User: The target is a Bacillus protein containing an FtsK gamma domain. Its sequence is: MKKSLTYEEVRDWVMSNPFGDRTMSPIAIKYRYMISYMDAAKFLERLEQDGIVSQWDEVVGSPRTILKTSQSSGNV

The starting binder is an antibody Fv, numbered sequentially along each chain: VH: QVQLQQPGAELVKPGASVKVSCKASGYTFTDLTVYWVKQRPGQGLEWIGRISADTGRTNYNQKFKGKATLTVDKSSSTAYMQLSSLTSEDSAVYYCAIRDLSPLSSSGYWGQGTSVTVSS VL: DIVMTQSQKFMSTSVGDRVSVTCKASQNIGNHVAWYQQKPGQSPKALIYSASTRASGVPDRFTGSGSGTDFTLTISNVQSEDLAEYFCQQKLRYPDTFGAGTKLELK

A model of the two together, with the target as the first chain:
Amino acid sequence: MKKSLTYEEVRDWVMSNPFGDRTMSPIAIKYRYMISYMDAAKFLERLEQDGIVSQWDEVVGSPRTILKTSQSSGNV
Amino acid sequence: QVQLQQPGAELVKPGASVKVSCKASGYTFTDLTVYWVKQRPGQGLEWIGRISADTGRTNYNQKFKGKATLTVDKSSSTAYMQLSSLTSEDSAVYYCAIRDLSPLSSSGYWGQGTSVTVSS
Amino acid sequence: DIVMTQSQKFMSTSVGDRVSVTCKASQNIGNHVAWYQQKPGQSPKALIYSASTRASGVPDRFTGSGSGTDFTLTISNVQSEDLAEYFCQQKLRYPDTFGAGTKLELK
Repeated sequence: MKKSLTYEEVRDWVMSNPFGDRTMSPIAIKYRYMISYMDAAKFLERLEQDGIVSQWDEVVGSPRTILKTSQSSGNV
Repeated sequence: QVQLQQPGAELVKPGASVKVSCKASGYTFTDLTVYWVKQRPGQGLEWIGRISADTGRTNYNQKFKGKATLTVDKSSSTAYMQLSSLTSEDSAVYYCAIRDLSPLSSSGYWGQGTSVTVSS
Repeated sequence: DIVMTQSQKFMSTSVGDRVSVTCKASQNIGNHVAWYQQKPGQSPKALIYSASTRASGVPDRFTGSGSGTDFTLTISNVQSEDLAEYFCQQKLRYPDTFGAGTKLELK
């Protein structure tokens, strides 16, 4: 049975730093999970509230910075 | 036309509480995040916290935990900030500001501010 | 907390001049900076988001630049209505923090 997308699934993916540059946008989430832009934006709002991504800068198309990753930035 | 309406002034006694309103009109309220900012002469601007209008979820500046409590009333499209145990340090202008999640909105409006004066 | 430092409290200029207001972050904040204008008795007005993106309705004589820790708001062809206080704000993470402000005065 297919489950609804959970915040924890999105959080875990974002924290994996999937593009390697510590960026995340609503469009990236939208296409990763095939959800609406507003649903992707709401996931980012919750990630912001949890301190995982930077605030939206109120610039259309600007990405968030990933502030917390599942892998430390101290080891290459 | 979009507006953020705050009361102009509040005069309160030390030790009391005050609840400052911020009424949003011309918005879809549940798409908003409401921010609160304190300004004292010579002290600049201090971020107090934010609240999601749809969920009521909050984040506070650690400095204001226990001082400020943020709430929303969806039925009146109004955000509130309550300041407790007032002292002269709380005398300031308090702004509400909004961020509209809608991608079609160019937001960033600030209310005109509420001057809170704490005096004995 | 991220400290935002505006080292100049006052700046004097003349109409038609070019002036630059600076802001330094205590750590790398990428481009997560906004600039505000505040005139006496008024609420702050946004000028710049994302270090360099002009807010709607802001004249193009206002430009923002910089990234990382060093940021600049430049006003070219200063007008008399630009007499105001200017603040930078970091928006990388909570709590937001503001510079102490730079007051622009006309000679």

What is the site like?

Expert: It spans a helical surface, including target Tyr37, Met38, Glu45, Glu48 and Gln49, and loops carrying Gln55, Trp56, Glu58, Thr65 and Leu67. All structures and binding outcomes here are computed, not measured.

User: What does serine in place of heavy-chain Gly108, in CDR-H3, do?

Expert: It ties with the parent, the best design so far, in silico. Glycine only grazes target Glu58, while serine hydrogen-bonds to it without evident benefit. Glycine stays.

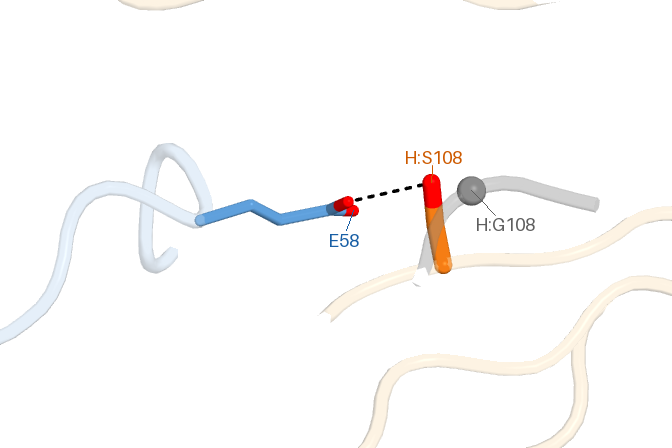
Serine (orange) in place of heavy-chain Gly108 (gray), with target Glu58 (blue). Each close-up shows one of several predicted models, with close polar atoms joined by dashes; the text follows the consensus of the predictions, so the two can differ.

User: And aspartate in place of that same Gly108?

Expert: This variant underperforms the parent in silico. Aspartate, like glycine, hardly reaches target Glu58, though heavy-chain Arg57 gains contact with target Arg46. An acid near Glu58 may meet repulsion that glycine and serine avoid.

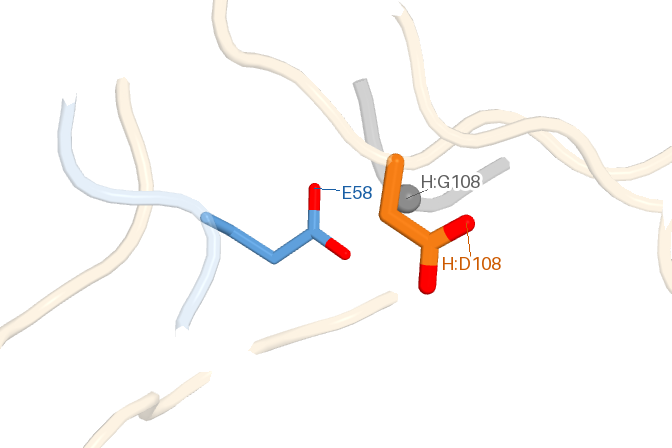
Aspartate in place of heavy-chain Gly108, with target Glu58.

User: What about serine in place of heavy-chain Arg99, in CDR-H3, with leucine in place of light-chain Lys91, in CDR-L3?

Expert: In silico, it underperforms by a wide margin. In the parent, Arg99 forms salt bridges with target Glu45 and Glu48 and lies against Trp56 and Glu58, while Lys91 pairs with target Glu58. The variant cannot be placed reliably. Losing positive charge against acidic residues is a likely cause, but the replacements cannot be judged separately here.

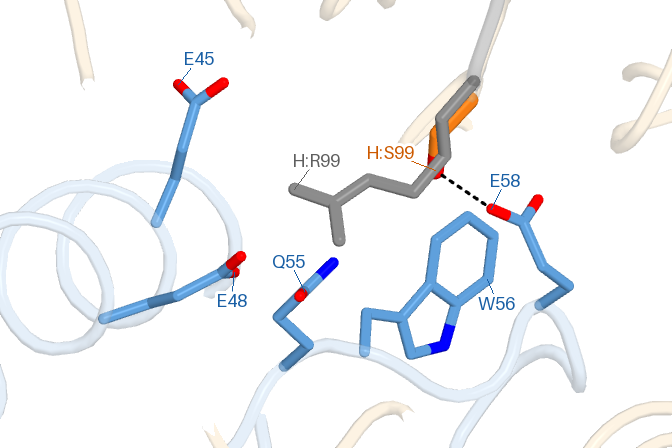
Serine in place of heavy-chain Arg99, with target Glu45, Glu48, Gln55, Trp56 and Glu58.

User: How does aspartate in place of heavy-chain Asn59, in CDR-H2, fare with histidine in place of light-chain Asp96, in CDR-L3?

Expert: The pair greatly underperforms in silico. The parent's Asn59 hydrogen-bonds to the backbone of target Gln49, and its Asp96 to target Gln55. No dependable arrangement emerges for the variant, so its contacts are unknown, and either replacement could be responsible.

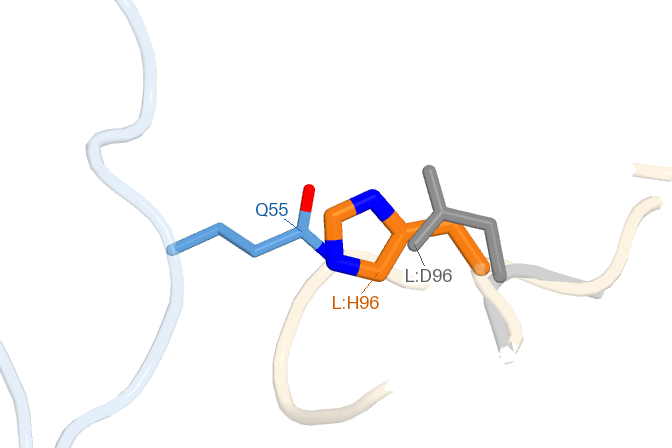
Histidine in place of light-chain Asp96, overlaid on the parent's pose, with target Gln55.

User: What happens with aspartate in place of heavy-chain Arg99?

Expert: It underperforms severely in silico, and its position on the target is uncertain. A negative side chain presumably repels target Glu45 and Glu48, which arginine attracts.

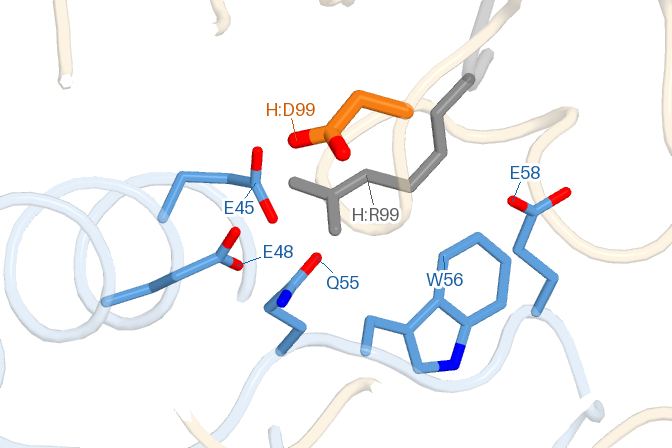
Aspartate in place of heavy-chain Arg99, overlaid on the parent's pose, with target Glu45, Glu48, Gln55, Trp56 and Glu58.

User: And phenylalanine in place of heavy-chain Tyr35, in CDR-H1, with glycine in place of light-chain Asp96?

Expert: This variant outperforms in silico and becomes the parent. Tyr35 skims target Glu48 and Gln55; phenylalanine, lacking the hydroxyl, skims only Gln55. Glycine gives up aspartate's hydrogen bond to target Gln55, but others appear: light-chain Lys91 bonds to the backbone of target Trp56, and light-chain Arg93 to target Gln55 and the Val76 backbone. Trimming these side chains may let CDR-L3 settle better, though neither replacement can be credited alone.

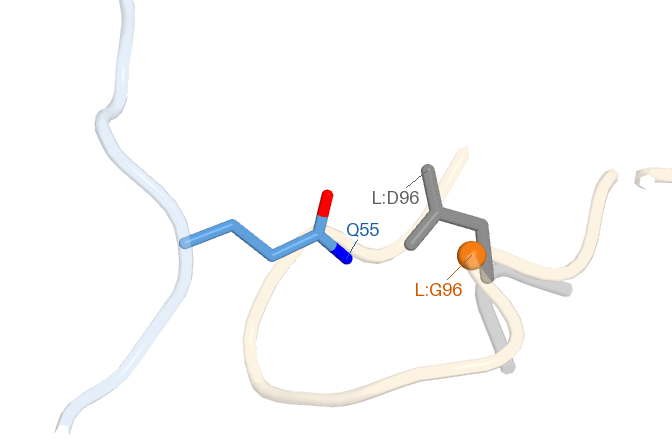
Glycine in place of light-chain Asp96, with target Gln55.

User: What about asparagine in place of heavy-chain Arg50, in CDR-H2, with threonine in place of heavy-chain Arg99?

Expert: It heavily underperforms the new parent in silico. The binder shifts: position 50 moves from target Gln49 to Met34, and threonine finds no lasting contact to replace Arg99's salt bridges. Heavy-chain Ser52 and Arg57 lose their hydrogen bonds to target Gln49, and heavy-chain Leu101 leaves target Met38.

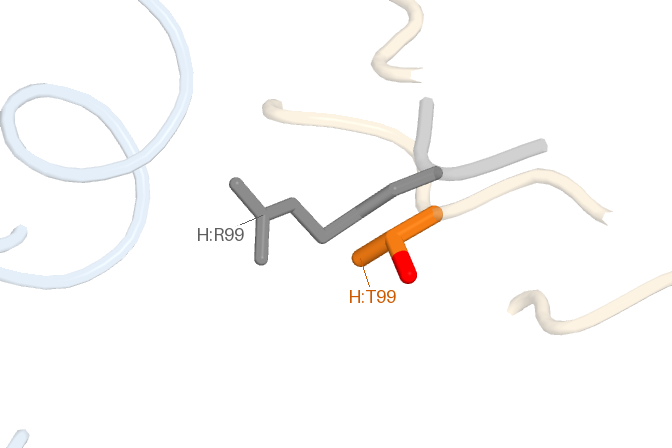
Threonine in place of heavy-chain Arg99, with the parent overlaid on the new pose.

User: How does glutamate in place of heavy-chain Leu101, in CDR-H3, do?

Expert: It comes out about level in silico, so leucine stays. Leucine rests against target Met38 and Glu45; glutamate keeps the Glu45 contact despite their like charges. Light-chain Leu92 gains contact with target Thr65, while light-chain Tyr49 loses a hydrogen bond to target Glu58, and heavy-chain Arg99 nears the similarly charged target Arg64.

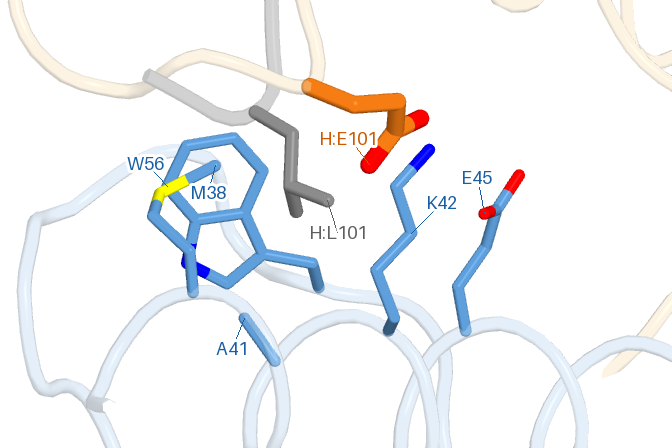
Glutamate in place of heavy-chain Leu101, with target Met38, Ala41, Lys42, Glu45 and Trp56.

User: And glycine in place of heavy-chain Arg99?

Expert: The variant underperforms sharply in silico and has no trustworthy placement. Glycine removes the side chain bridging target Glu45 and Glu48 without adding an acid, which suggests that losing arginine is damaging in itself.

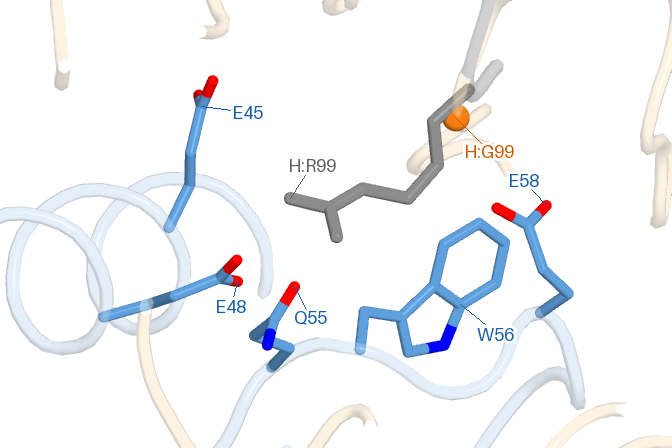
Glycine in place of heavy-chain Arg99, with target Glu45, Glu48, Gln55, Trp56 and Glu58.

User: What of threonine in place of heavy-chain Asn59, with asparagine in place of heavy-chain Leu101?

Expert: Together they roughly match the parent in silico and are not kept. Threonine loses the hydrogen bond to target Gln49's backbone, and asparagine at 101 contacts target Glu45 but no longer Met38. Light-chain Tyr49 and Ser50 also lose bonds to target Glu58 and Asp57, respectively. Those lost contacts appear dispensable.

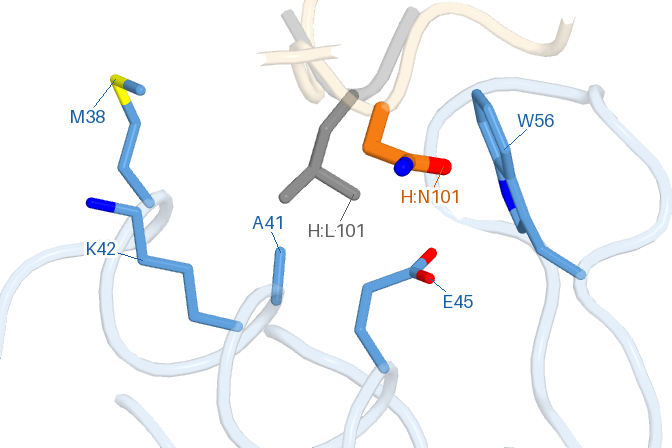
Asparagine in place of heavy-chain Leu101, with target Met38, Ala41, Lys42, Glu45 and Trp56.

User: What does glutamate in place of heavy-chain Ser102, in CDR-H3, do?

Expert: It outperforms the parent in silico and is carried forward. Serine brushes target Met38, and glutamate brushes both Met38 and Trp56. Light-chain Leu92 gains contact with target Thr65, while light-chain Tyr49 and Ser50 lose their bonds to target Glu58 and Asp57. These contacts do not explain the gain.

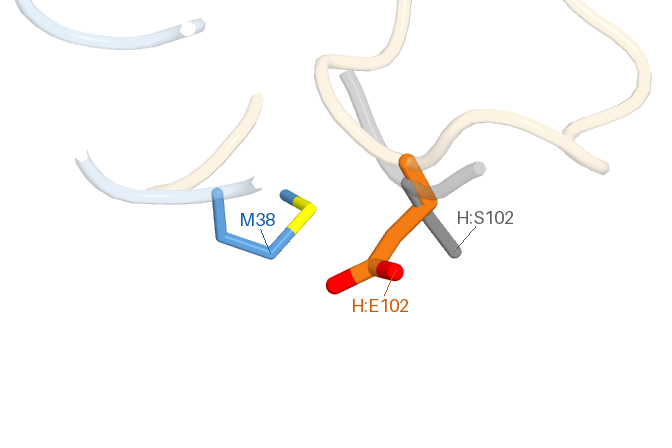
Glutamate in place of heavy-chain Ser102, with target Met38.

User: And phenylalanine in place of light-chain Leu92, in CDR-L3?

Expert: In silico this variant outperforms, becoming the parent. Leucine sits against target Thr65 and Leu67 and shares a backbone hydrogen bond with Gln55. Phenylalanine lacks that bond but extends the packing to target Val76, while light-chain His32 gains a hydrogen bond to target Ser54. The larger ring probably covers this partly nonpolar patch better.

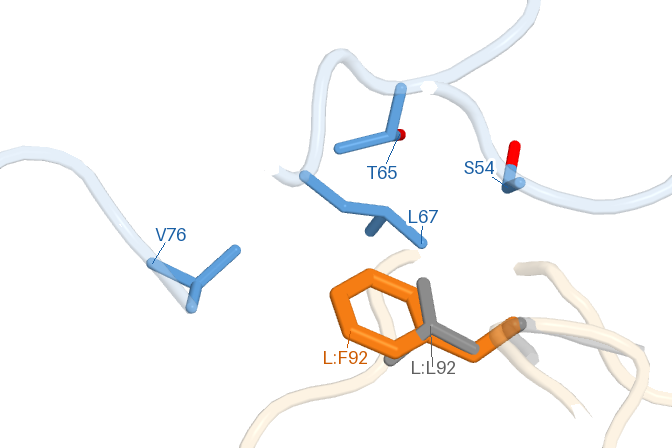
Phenylalanine in place of light-chain Leu92, with target Ser54, Thr65, Leu67 and Val76.

User: How about tyrosine in place of heavy-chain Asp100, in CDR-H3?

Expert: Little changes in silico, and aspartate stays. Both side chains make only glancing contact with target Trp56, so the ring seems to add nothing useful.

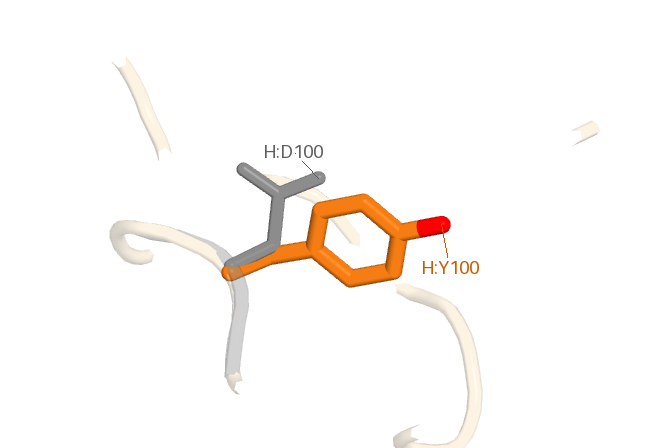
Tyrosine in place of heavy-chain Asp100.

User: What happens with alanine in place of light-chain Phe92?

Expert: It underperforms by a large margin in silico. Packing against target Thr65, Leu67 and Val76 gives way to faint contact with Ser54, Gln55 and Leu67. A new backbone hydrogen bond from heavy-chain Gly108 to target Glu58 does not compensate. Alongside leucine's result, this suggests that position 92 rewards hydrophobic bulk.

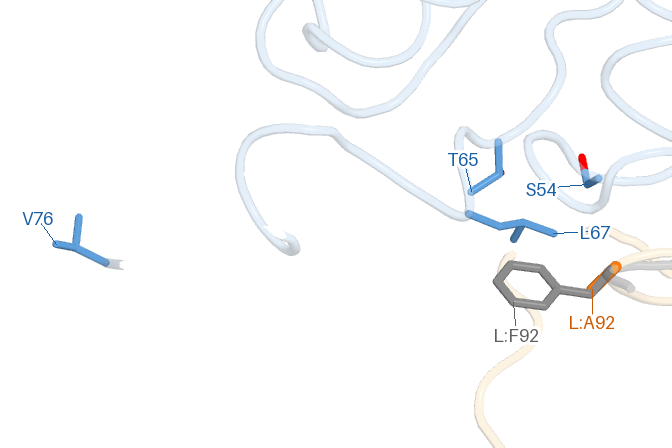
Alanine in place of light-chain Phe92, with target Ser54, Thr65, Leu67 and Val76.

User: And glycine in place of heavy-chain Ser106, in CDR-H3?

Expert: The variant is on a par with the parent in silico, so serine stays. Serine leans on target Glu58 and hydrogen-bonds to its backbone; glycine makes no consistent contact. The backbone of heavy-chain Gly108 bonds to that glutamate instead, perhaps offsetting the loss.

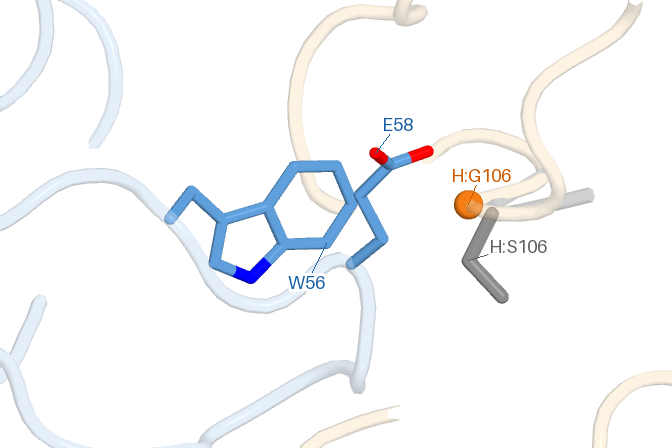
Glycine in place of heavy-chain Ser106, with target Trp56 and Glu58.

User: Which design is best overall?

Expert: The one with heavy-chain Phe35 and Glu102 and light-chain Phe92 and Gly96. It far outperforms the start in silico, with a confidently predicted interface. Its sequence is: VH: QVQLQQPGAELVKPGASVKVSCKASGYTFTDLTVFWVKQRPGQGLEWIGRISADTGRTNYNQKFKGKATLTVDKSSSTAYMQLSSLTSEDSAVYYCAIRDLEPLSSSGYWGQGTSVTVSS VL: DIVMTQSQKFMSTSVGDRVSVTCKASQNIGNHVAWYQQKPGQSPKALIYSASTRASGVPDRFTGSGSGTDFTLTISNVQSEDLAEYFCQQKFRYPGTFGAGTKLELK

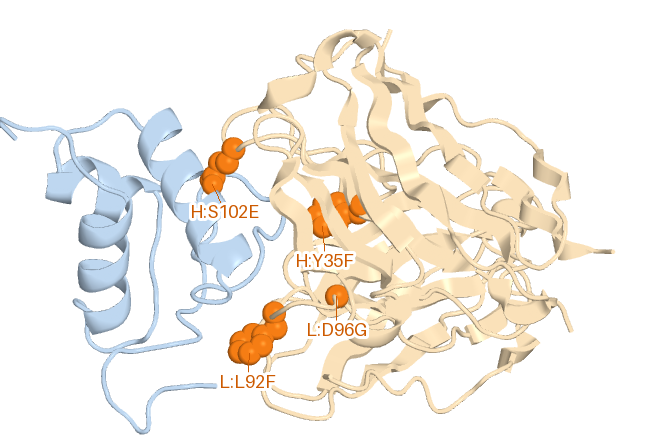
The final complex, with the target pale blue, the binder pale orange and side chains that differ from the start as orange spheres.

User: What does this target want from a binder?

Expert: The predictions favor arginine at heavy-chain 99, pairing with target Glu45 and Glu48, and a large hydrophobic side chain at light-chain 92, covering target Thr65, Leu67 and Val76. They also favor glutamate at heavy-chain 102, which in the final model hydrogen-bonds to target Tyr37, Trp56 and the Gly61 backbone, and heavy-chain Phe35 combined with light-chain Gly96.

Around these, polar CDR-H2 residues engage target Gln49 and Asp50, and light-chain Lys91 pairs with target Glu58, though their individual contributions are not isolated. Heavy-chain 100, 101 and 106 tolerate the replacements tried. The predictions argue against removing heavy-chain Arg99, shrinking light-chain 92, putting aspartate at heavy-chain 108, or combining heavy-chain Asp59 with light-chain His96.